# Antibody mutations against the DUF1653 domain-containing protein of Faecalibaculum rodentium

Target sequence: MSCIGFDTLHIGGQYRHFKGDVYTVIGAANDVDDMNSPLVVYMDASGILWARRLSDFMSEVDREKYPDADQDTRFKYIGERVEAV

Starting antibody Fv, with each chain numbered sequentially: VH: QVQLQQSGGGLVQPGGSMKIFCAASGFTFSDVDMDWVRQSPEKGLEWVAEIETESHSSETYYAESVKGRFTITRDDSKSRMSLQMNSLRAEDTGIYYCSGFRDGHSYWGQGTTVTVSS VL: DIQLTQTPLSLPVSLGDQASISCRSSQSRTYNGRPATAHWYLQKPGQSPKLLIYKTDNRASGVPDRFSGSGSGTDFTLKISSVEAEDLGVYFCSQTGSDITFGGGTKLEIK

Here is the predicted structure of the unmutated complex.
Amino acid sequence: MSCIGFDTLHIGGQYRHFKGDVYTVIGAANDVDDMNSPLVVYMDASGILWARRLSDFMSEVDREKYPDADQDTRFKYIGERVEAV
Amino acid sequence: QVQLQQSGGGLVQPGGSMKIFCAASGFTFSDVDMDWVRQSPEKGLEWVAEIETESHSSETYYAESVKGRFTITRDDSKSRMSLQMNSLRAEDTGIYYCSGFRDGHSYWGQGTTVTVSS
Amino acid sequence: DIQLTQTPLSLPVSLGDQASISCRSSQSRTYNGRPATAHWYLQKPGQSPKLLIYKTDNRASGVPDRFSGSGSGTDFTLKISSVEAEDLGVYFCSQTGSDITFGGGTKLEIK
């Protein structure tokens, strides 16, 4: 798995998880205990923040388990967040 | 030999809680995403919950019918997973199977009966 | 959500007959040229389900070659070329995409 770095992560963008839920990426964070493995911070529809490794966030769907997934990446960029009013 | 050994289950009143367990042997449990699938005469086979491997942060997923009431967890050091079931309803009655799939190999436990009845 | 409809609900056969079981999905999950797939399980009396066919036409380990799967789009078929006594039970199809669903089952039974 290659780490592409922050220039491929759309901060403030909306991403669809392959199971269907939509998240907004809030930012990326360094891990002071592992500076080679940064974290992505993202927000669910309820406003709760989550974190996972950038390498995992950017990884592909496991086609042995999920052969009919309708996206290739675990999180797919689907555009910038549209302000809901 | 490859085995998923289930335990727990039994009779519980509506609104009650129960925890069921699945212990693995004969394969590398930590490499396998794990699922709970239940079976009833009325609904047949129904997927209930999934927990992914640690490489995907052990992320959990739930069927809409159980979301907020059930919690799936795994302990890879003990090759075990569990399902905590809260606020149980009559429609949760069934046989619960733990299951996994990796590289063309399918793993199923023997089933655990959960009965939700007054 | 994908719904899977199996036909027939019950399939009486004589030993040695060919058997054919159908599974229809409510929509195709073709993506990027990847055809939609289905999986097949057998549940023998008193046992848990066992995988027979995965990704439409791949036999699971230890499954005899009298079992074959086919299909595309929304229509999938399991065939048994010559039914044996150990083949009796309930057959389920399933599909895995963003959701995981099972068909209602087909009981294979002796006449």
């Amino acid at each position: 798995m290659s780490c592409i770095g922050f220039d491929t992560l759309h901060i403030g963008g909306q991403y669809r998880h392959f199971k269907g839920d939509v998240y907004t990426v809030i930012g990326a964070a360094n891990d002071v205990d592992d500076m080679n493995s940064p974290l992505v911070v993202y927000m669910d529809a309820s406003g709760i923040l989550w974190a996972r490794r950038l390498s995992d966030f950017m990884s592909e769907v496991d086609r042995e388990k999920y052969p009919d997934a309708d996206q290739d990446t675990r999180f797919k960029y689907i555009g910038e967040r549209v302000e809901a009013v | 030999q490859v085995q998923l050994q289930q335990s727990g289950g039994g009779l519980v009143q509506p609104g009650g809680s129960m925890k069921i367990f699945c212990a693995a042997s004969g394969f590398t449990f930590s490499d396998v995403d794990m699922d709970w699938v239940r079976q009833s005469p009325e609904k047949g086979l129904e997927w209930v919950a999934e927990i992914e491997t640690e490489s995907h942060s052990s992320e959990t997923y739930y069927a809409e019918s159980v979301k907020g009431r059930f919690t799936i967890t795994r302990d890879d050091s003990k090759s075990r997973m569990s399902l905590q079931m809260n606020s149980l309803r009559a429609e949760d009655t069934g046989i619960y199977y733990c299951s996994g799939f990796r590289d063309g190999h399918s793993y199923w436990g023997q089933g655990t009966t959960v009965t939700v009845s007054s | 959500d994908i719904q899977l409809t199996q036909t027939p609900l019950s399939l009486p056969v004589s030993l040695g007959d060919q058997a054919s079981i159908s599974c229809r999905s409510s929509q195709s999950r073709t993506y990027n040229g990847r055809p939609a797939t289905a999986h097949w399980y057998l549940q023998k009396p008193g046992q848990s389900p066992k995988l027979l066919i995965y990704k439409t036409d791949n036999r699971a380990s230890g499954v005899p070659d009298r079992f074959s799967g086919s299909g595309s789009g929304t229509d999938f078929t399991l065939k048994i070329s010559s039914v044996e006594a150990e083949d009796l039970g309930v057959y389920f199809c399933s599909q895995t995409g963003s959701d995981i669903t099972f068909g209602g089952g087909t009981k294979l039974e002796i006449k």

All structures and effects here are computed, not measured, with each outcome drawn from a comparison of predicted interfaces.

## Heavy F to S at position 101, light T to K at position 37

How does this pair compare with the starting design?

It is predicted to destabilize the complex. Heavy S101 loses the phenylalanine's packing against target E64. Light K37 gains contact with target P67 and keeps a backbone hydrogen bond to target D68, but gives up threonine's side-chain bond. Either loss could matter, and the starting design stays.

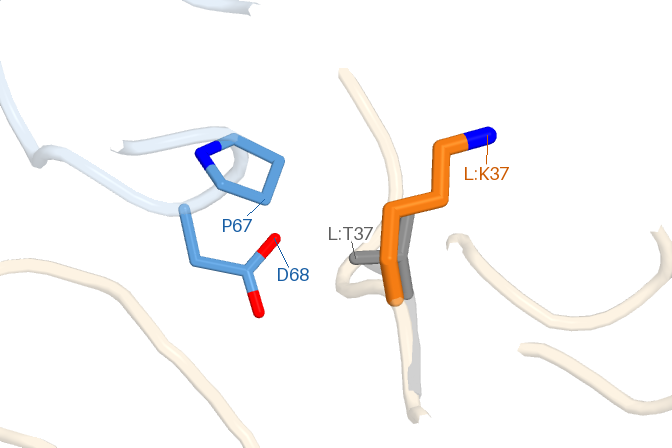
Light T to K at position 37 beside target P67 and D68, with the old side chain gray, the new one orange and target residues blue. Throughout, dashed lines are the polar contacts of just the one model drawn; the text goes by what most predictions agree on, which may be fewer bonds.

## Heavy S to E at position 57, light P to Y at position 35, light T to R at position 37

What happens with three larger side chains?

The trio is predicted to destabilize the complex greatly and is discarded. Heavy E57 reaches target R52 and R53 but brings negative charge near target D56. Light Y35, like proline, only grazes target D68, while light R37 forfeits the side-chain hydrogen bond to it. Repulsion and that missing bond are plausible causes.

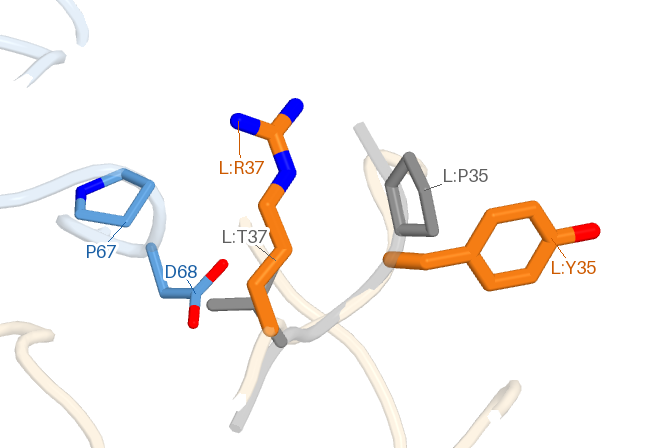
Light T to R at position 37 and P to Y at position 35, with target P67 and D68.

## Light A to M at position 36, light G to K at position 97

What comes of lengthening these residues in CDR-L1 and CDR-L3?

The mutations are predicted to stabilize the complex and become part of the best design so far. Both old residues hardly reach the target. Now light M36 and K97 rest against target D68, and K97 forms a salt bridge with target D70. Added packing and complementary charge probably suit this acidic loop, though their shares cannot be separated.

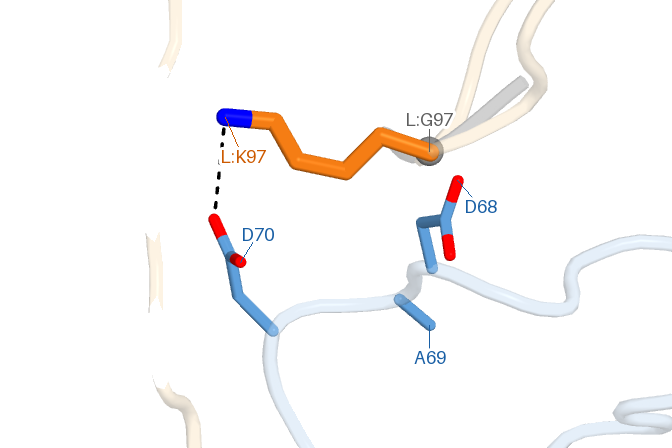
Light G to K at position 97, with target D68, A69 and D70.

## Light Y to E at position 31

How does glutamate fare in place of this aromatic ring?

It is predicted to stabilize the complex, and it is kept. Tyrosine lay against target D70, Q71 and D72. Glutamate concentrates on D70, adding a backbone hydrogen bond despite their like charges, and light N32 gains contacts with target D70 and D72. Removing the ring may let the loop settle more favorably.

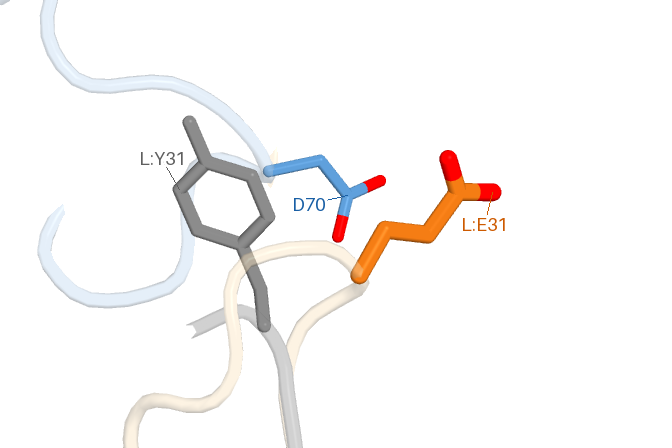
Light Y to E at position 31 near target D70, with the old binder laid onto the new pose.

## Heavy S to W at position 55, light T to V at position 96, light I to E at position 100

What do these mutations in CDR-H2 and CDR-L3 do together?

They are predicted to stabilize the complex, so all three carry forward. Heavy W55 makes a backbone hydrogen bond to target R53, where serine only brushed target D56. Light V96 preserves threonine's packing on target Y66 and its backbone bond with target D68. Light position 100 has no lasting contact either way. The contacts do not establish which mutation is responsible.

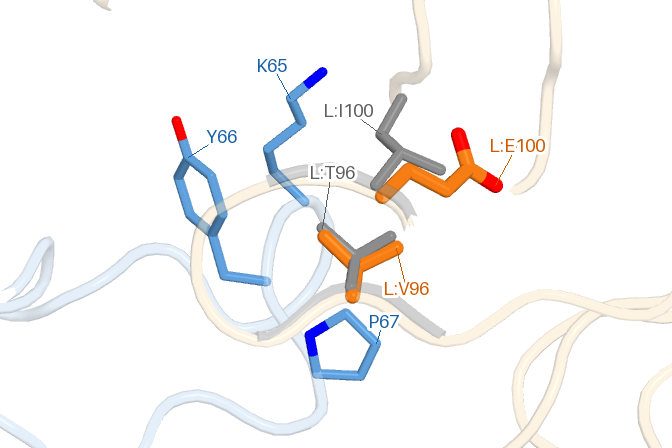
Light T to V at position 96 and I to E at position 100, with target K65, Y66 and P67.

## Heavy D to L at position 103, light K to Y at position 55, light V to T at position 96

What follows from removing two charges and restoring the threonine?

This trial is predicted to destabilize the complex and is set aside. Light Y55 trades lysine's salt bridge with target E64 for packing and a hydrogen bond to its backbone. Heavy L103 adds a backbone bond to the same glutamate, and light T96 matches valine's contacts. The lost charge pair is a likely, but unisolated, cause.

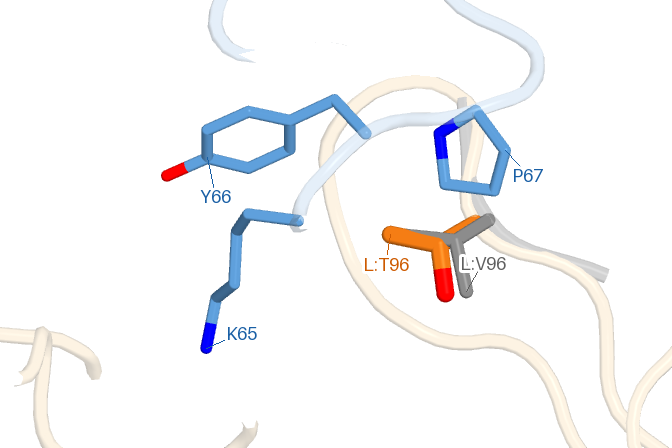
Light V to T at position 96, with target K65, Y66 and P67.

## Heavy S to G at position 57, heavy D to G at position 103, heavy G to S at position 104

Does moving glycines around the heavy loops matter?

Predicted stability is about the same, and the best design so far stands. Heavy positions 57 and 103 had only faint contacts. Heavy S104 loses glycine's backbone hydrogen bond to target E64. Meanwhile heavy W55 releases target R53 and heavy H56 gains a backbone bond to target R52, which may partly compensate.

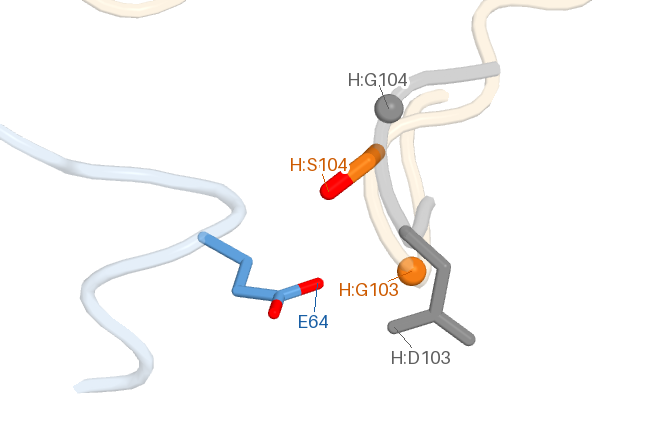
Heavy G to S at position 104 and D to G at position 103, with target E64.

## Light R to L at position 34

What does a hydrophobic replacement for this arginine do?

It leaves the complex about as stable in the prediction and is not adopted. Arginine paired with target D72 but also lay against the like-charged target R63. Leucine retains only the packing on R63, so the lost attraction and relieved repulsion may cancel.

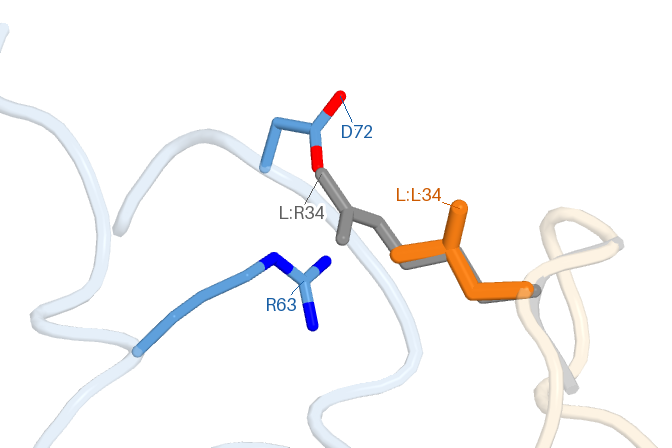
Light R to L at position 34, with target R63 and D72.

## Light N to G at position 32

And if this CDR-L1 residue has no side chain?

No real change in stability is predicted, and asparagine stays. Its packing against target D70 gives way to a hydrogen bond between the two backbones, while light T30 also comes to touch D70. The loop seems to have several comparable ways of holding this residue.

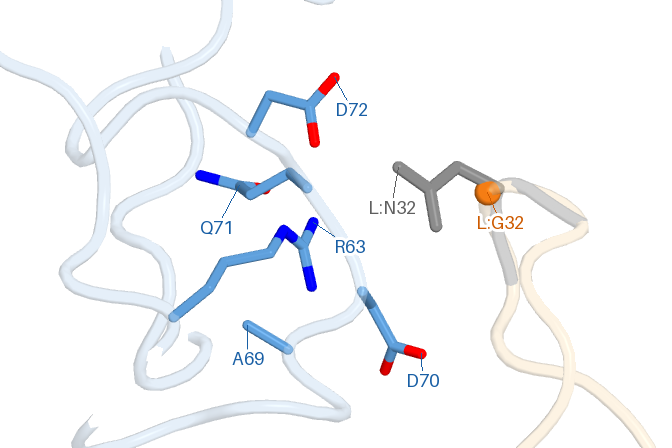
Light N to G at position 32, with target R63, A69, D70, Q71 and D72.

## Heavy W to K at position 55, heavy D to N at position 103, light E to S at position 31

How does the complex respond to this shift toward positive charge?

Its predicted stability holds steady, and none of the mutations is retained. Light S31 keeps glutamate's backbone bond and packing with target D70, exchanging repulsion for another hydrogen bond. Heavy K55 loses the backbone bond to target R53, and heavy N103 remains marginal. Gains and losses may balance.

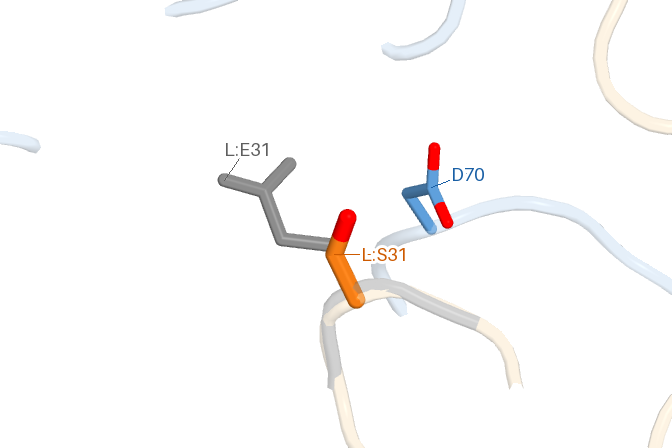
Light E to S at position 31, with target D70.

## Light T to H at position 37

What does histidine do where lysine and arginine have been tried?

It is predicted to be roughly neutral, so threonine remains. Histidine preserves both hydrogen bonds to target D68 and adds packing on target P67. Lysine and arginine each lost the side-chain bond, suggesting that it matters, although both came with other mutations.

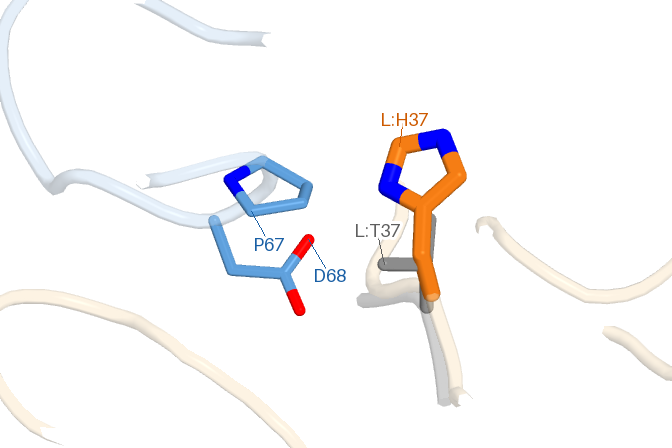
Light T to H at position 37, with target P67 and D68.

## Heavy D to R at position 35, heavy E to D at position 52, light P to K at position 35

What results from a charge reversal, a shorter acid and a new lysine?

The combination is predicted to destabilize the complex and is dropped. Heavy R35 loses aspartate's salt bridge with target K65, although heavy D33 picks one up. Heavy D52 still pairs with target R74, and light K35 stays peripheral. Putting a positive charge near K65 is the likeliest explanation.

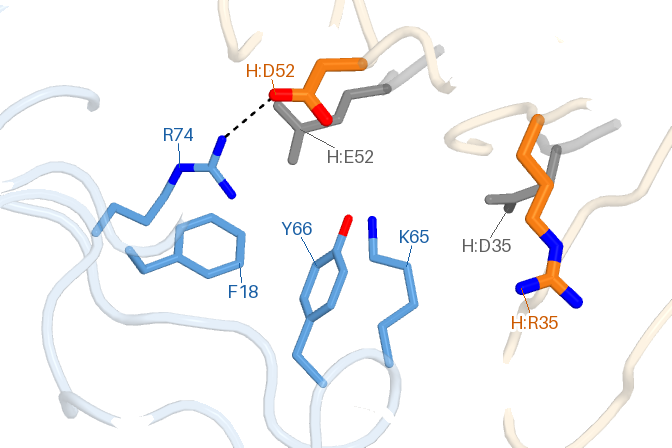
Heavy E to D at position 52 and D to R at position 35, with target F18, K65, Y66 and R74.

## Heavy G to T at position 104, light S to G at position 98

What is the effect of altering both CDR3 loops?

The pair is predicted to make little difference and is not kept. Heavy T104 loses the backbone bond to target E64. Light G98 keeps serine's backbone bond to target K19 without its packing, while light D99 gains a salt bridge to K19 that may offset these losses.

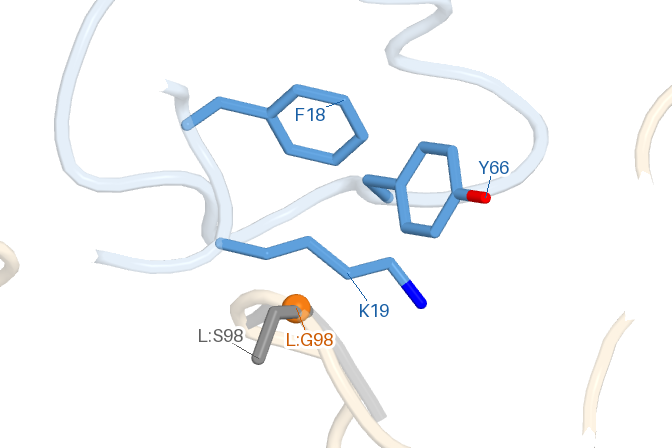
Light S to G at position 98, with target F18, K19 and Y66.

## Heavy E to Y at position 59, heavy F to R at position 101

What if one heavy position gains a ring and another loses one?

Together these mutations are predicted to destabilize the complex, and both are discarded. Heavy Y59 exchanges a salt bridge with target R52 for packing on target W50. Heavy R101 scarcely reaches target E64, which phenylalanine lay against, and heavy E50 loses packing on target Y66. Either mutation could be costly.

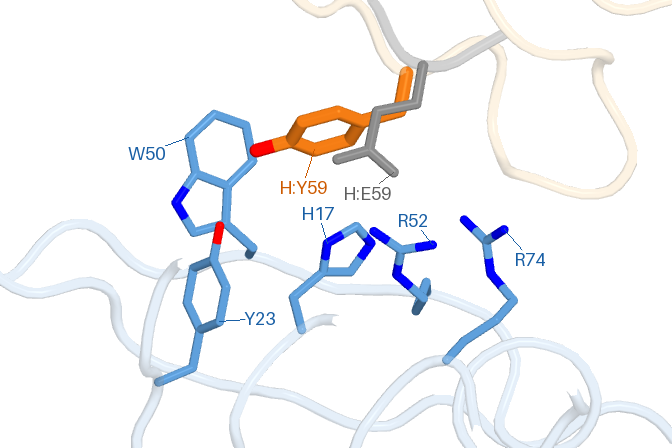
Heavy E to Y at position 59, with target H17, Y23, W50, R52 and R74.

## Light P to S at position 35

Does this proline matter when changed alone?

Serine leaves predicted stability essentially unchanged and is not adopted. Both residues merely skim target D68, so this position seems to contribute little directly.

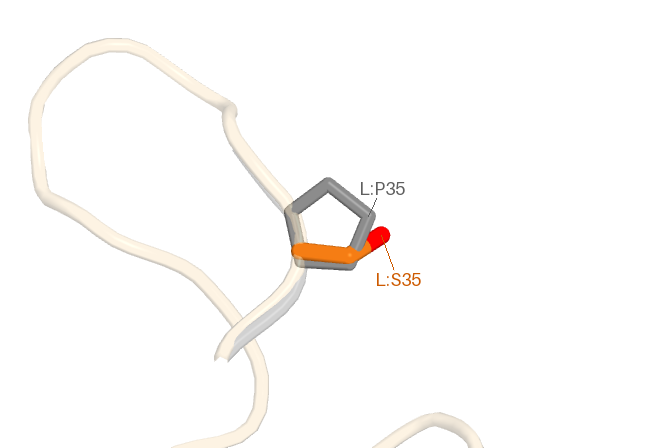
Light P to S at position 35, with no target residue close enough to be drawn.

## What does this target want from a binder?

The best design overall comes from the fifth trial and is predicted to form a far more stable complex than the start. It carries heavy W55 and light E31, M36, V96, K97 and E100.

Its sequence: VH: QVQLQQSGGGLVQPGGSMKIFCAASGFTFSDVDMDWVRQSPEKGLEWVAEIETEWHSSETYYAESVKGRFTITRDDSKSRMSLQMNSLRAEDTGIYYCSGFRDGHSYWGQGTTVTVSS VL: DIQLTQTPLSLPVSLGDQASISCRSSQSRTENGRPMTAHWYLQKPGQSPKLLIYKTDNRASGVPDRFSGSGSGTDFTLKISSVEAEDLGVYFCSQVKSDETFGGGTKLEIK

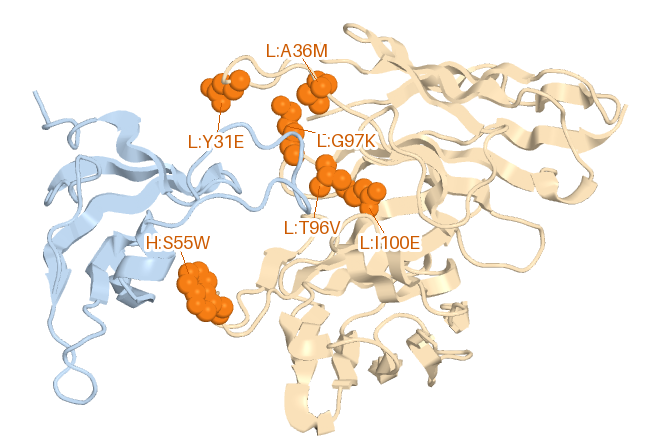
The whole final complex, with the target pale blue, the binder pale orange and side chains that differ from the start as orange spheres.

The predictions favor acids on the heavy chain facing the target's basic residues: heavy D35, E50, E52 and E59 pair with target K65, K19, R74 and R52, respectively. Ring-bearing heavy H56, Y61 and F101 supply packing against target R74, H17 and E64.

Along the target's acidic loop, they favor lysines at light positions 55 and 97 for target E64 and D70, a packing side chain such as light M36, and a hydrogen bond donor at light position 37 for target D68. Light position 31 does better with glutamate than tyrosine, apparently through backbone contact with target D70. Light positions 32, 34 and 35 tolerate the single mutations tried.

The predictions argue against giving up the salt bridges at heavy positions 35 and 59 or light position 55, replacing heavy F101, placing long basic residues at light position 37, or putting an acid at heavy position 57 beside target D56. Each of these cautions is inferred from mutations tested in combination.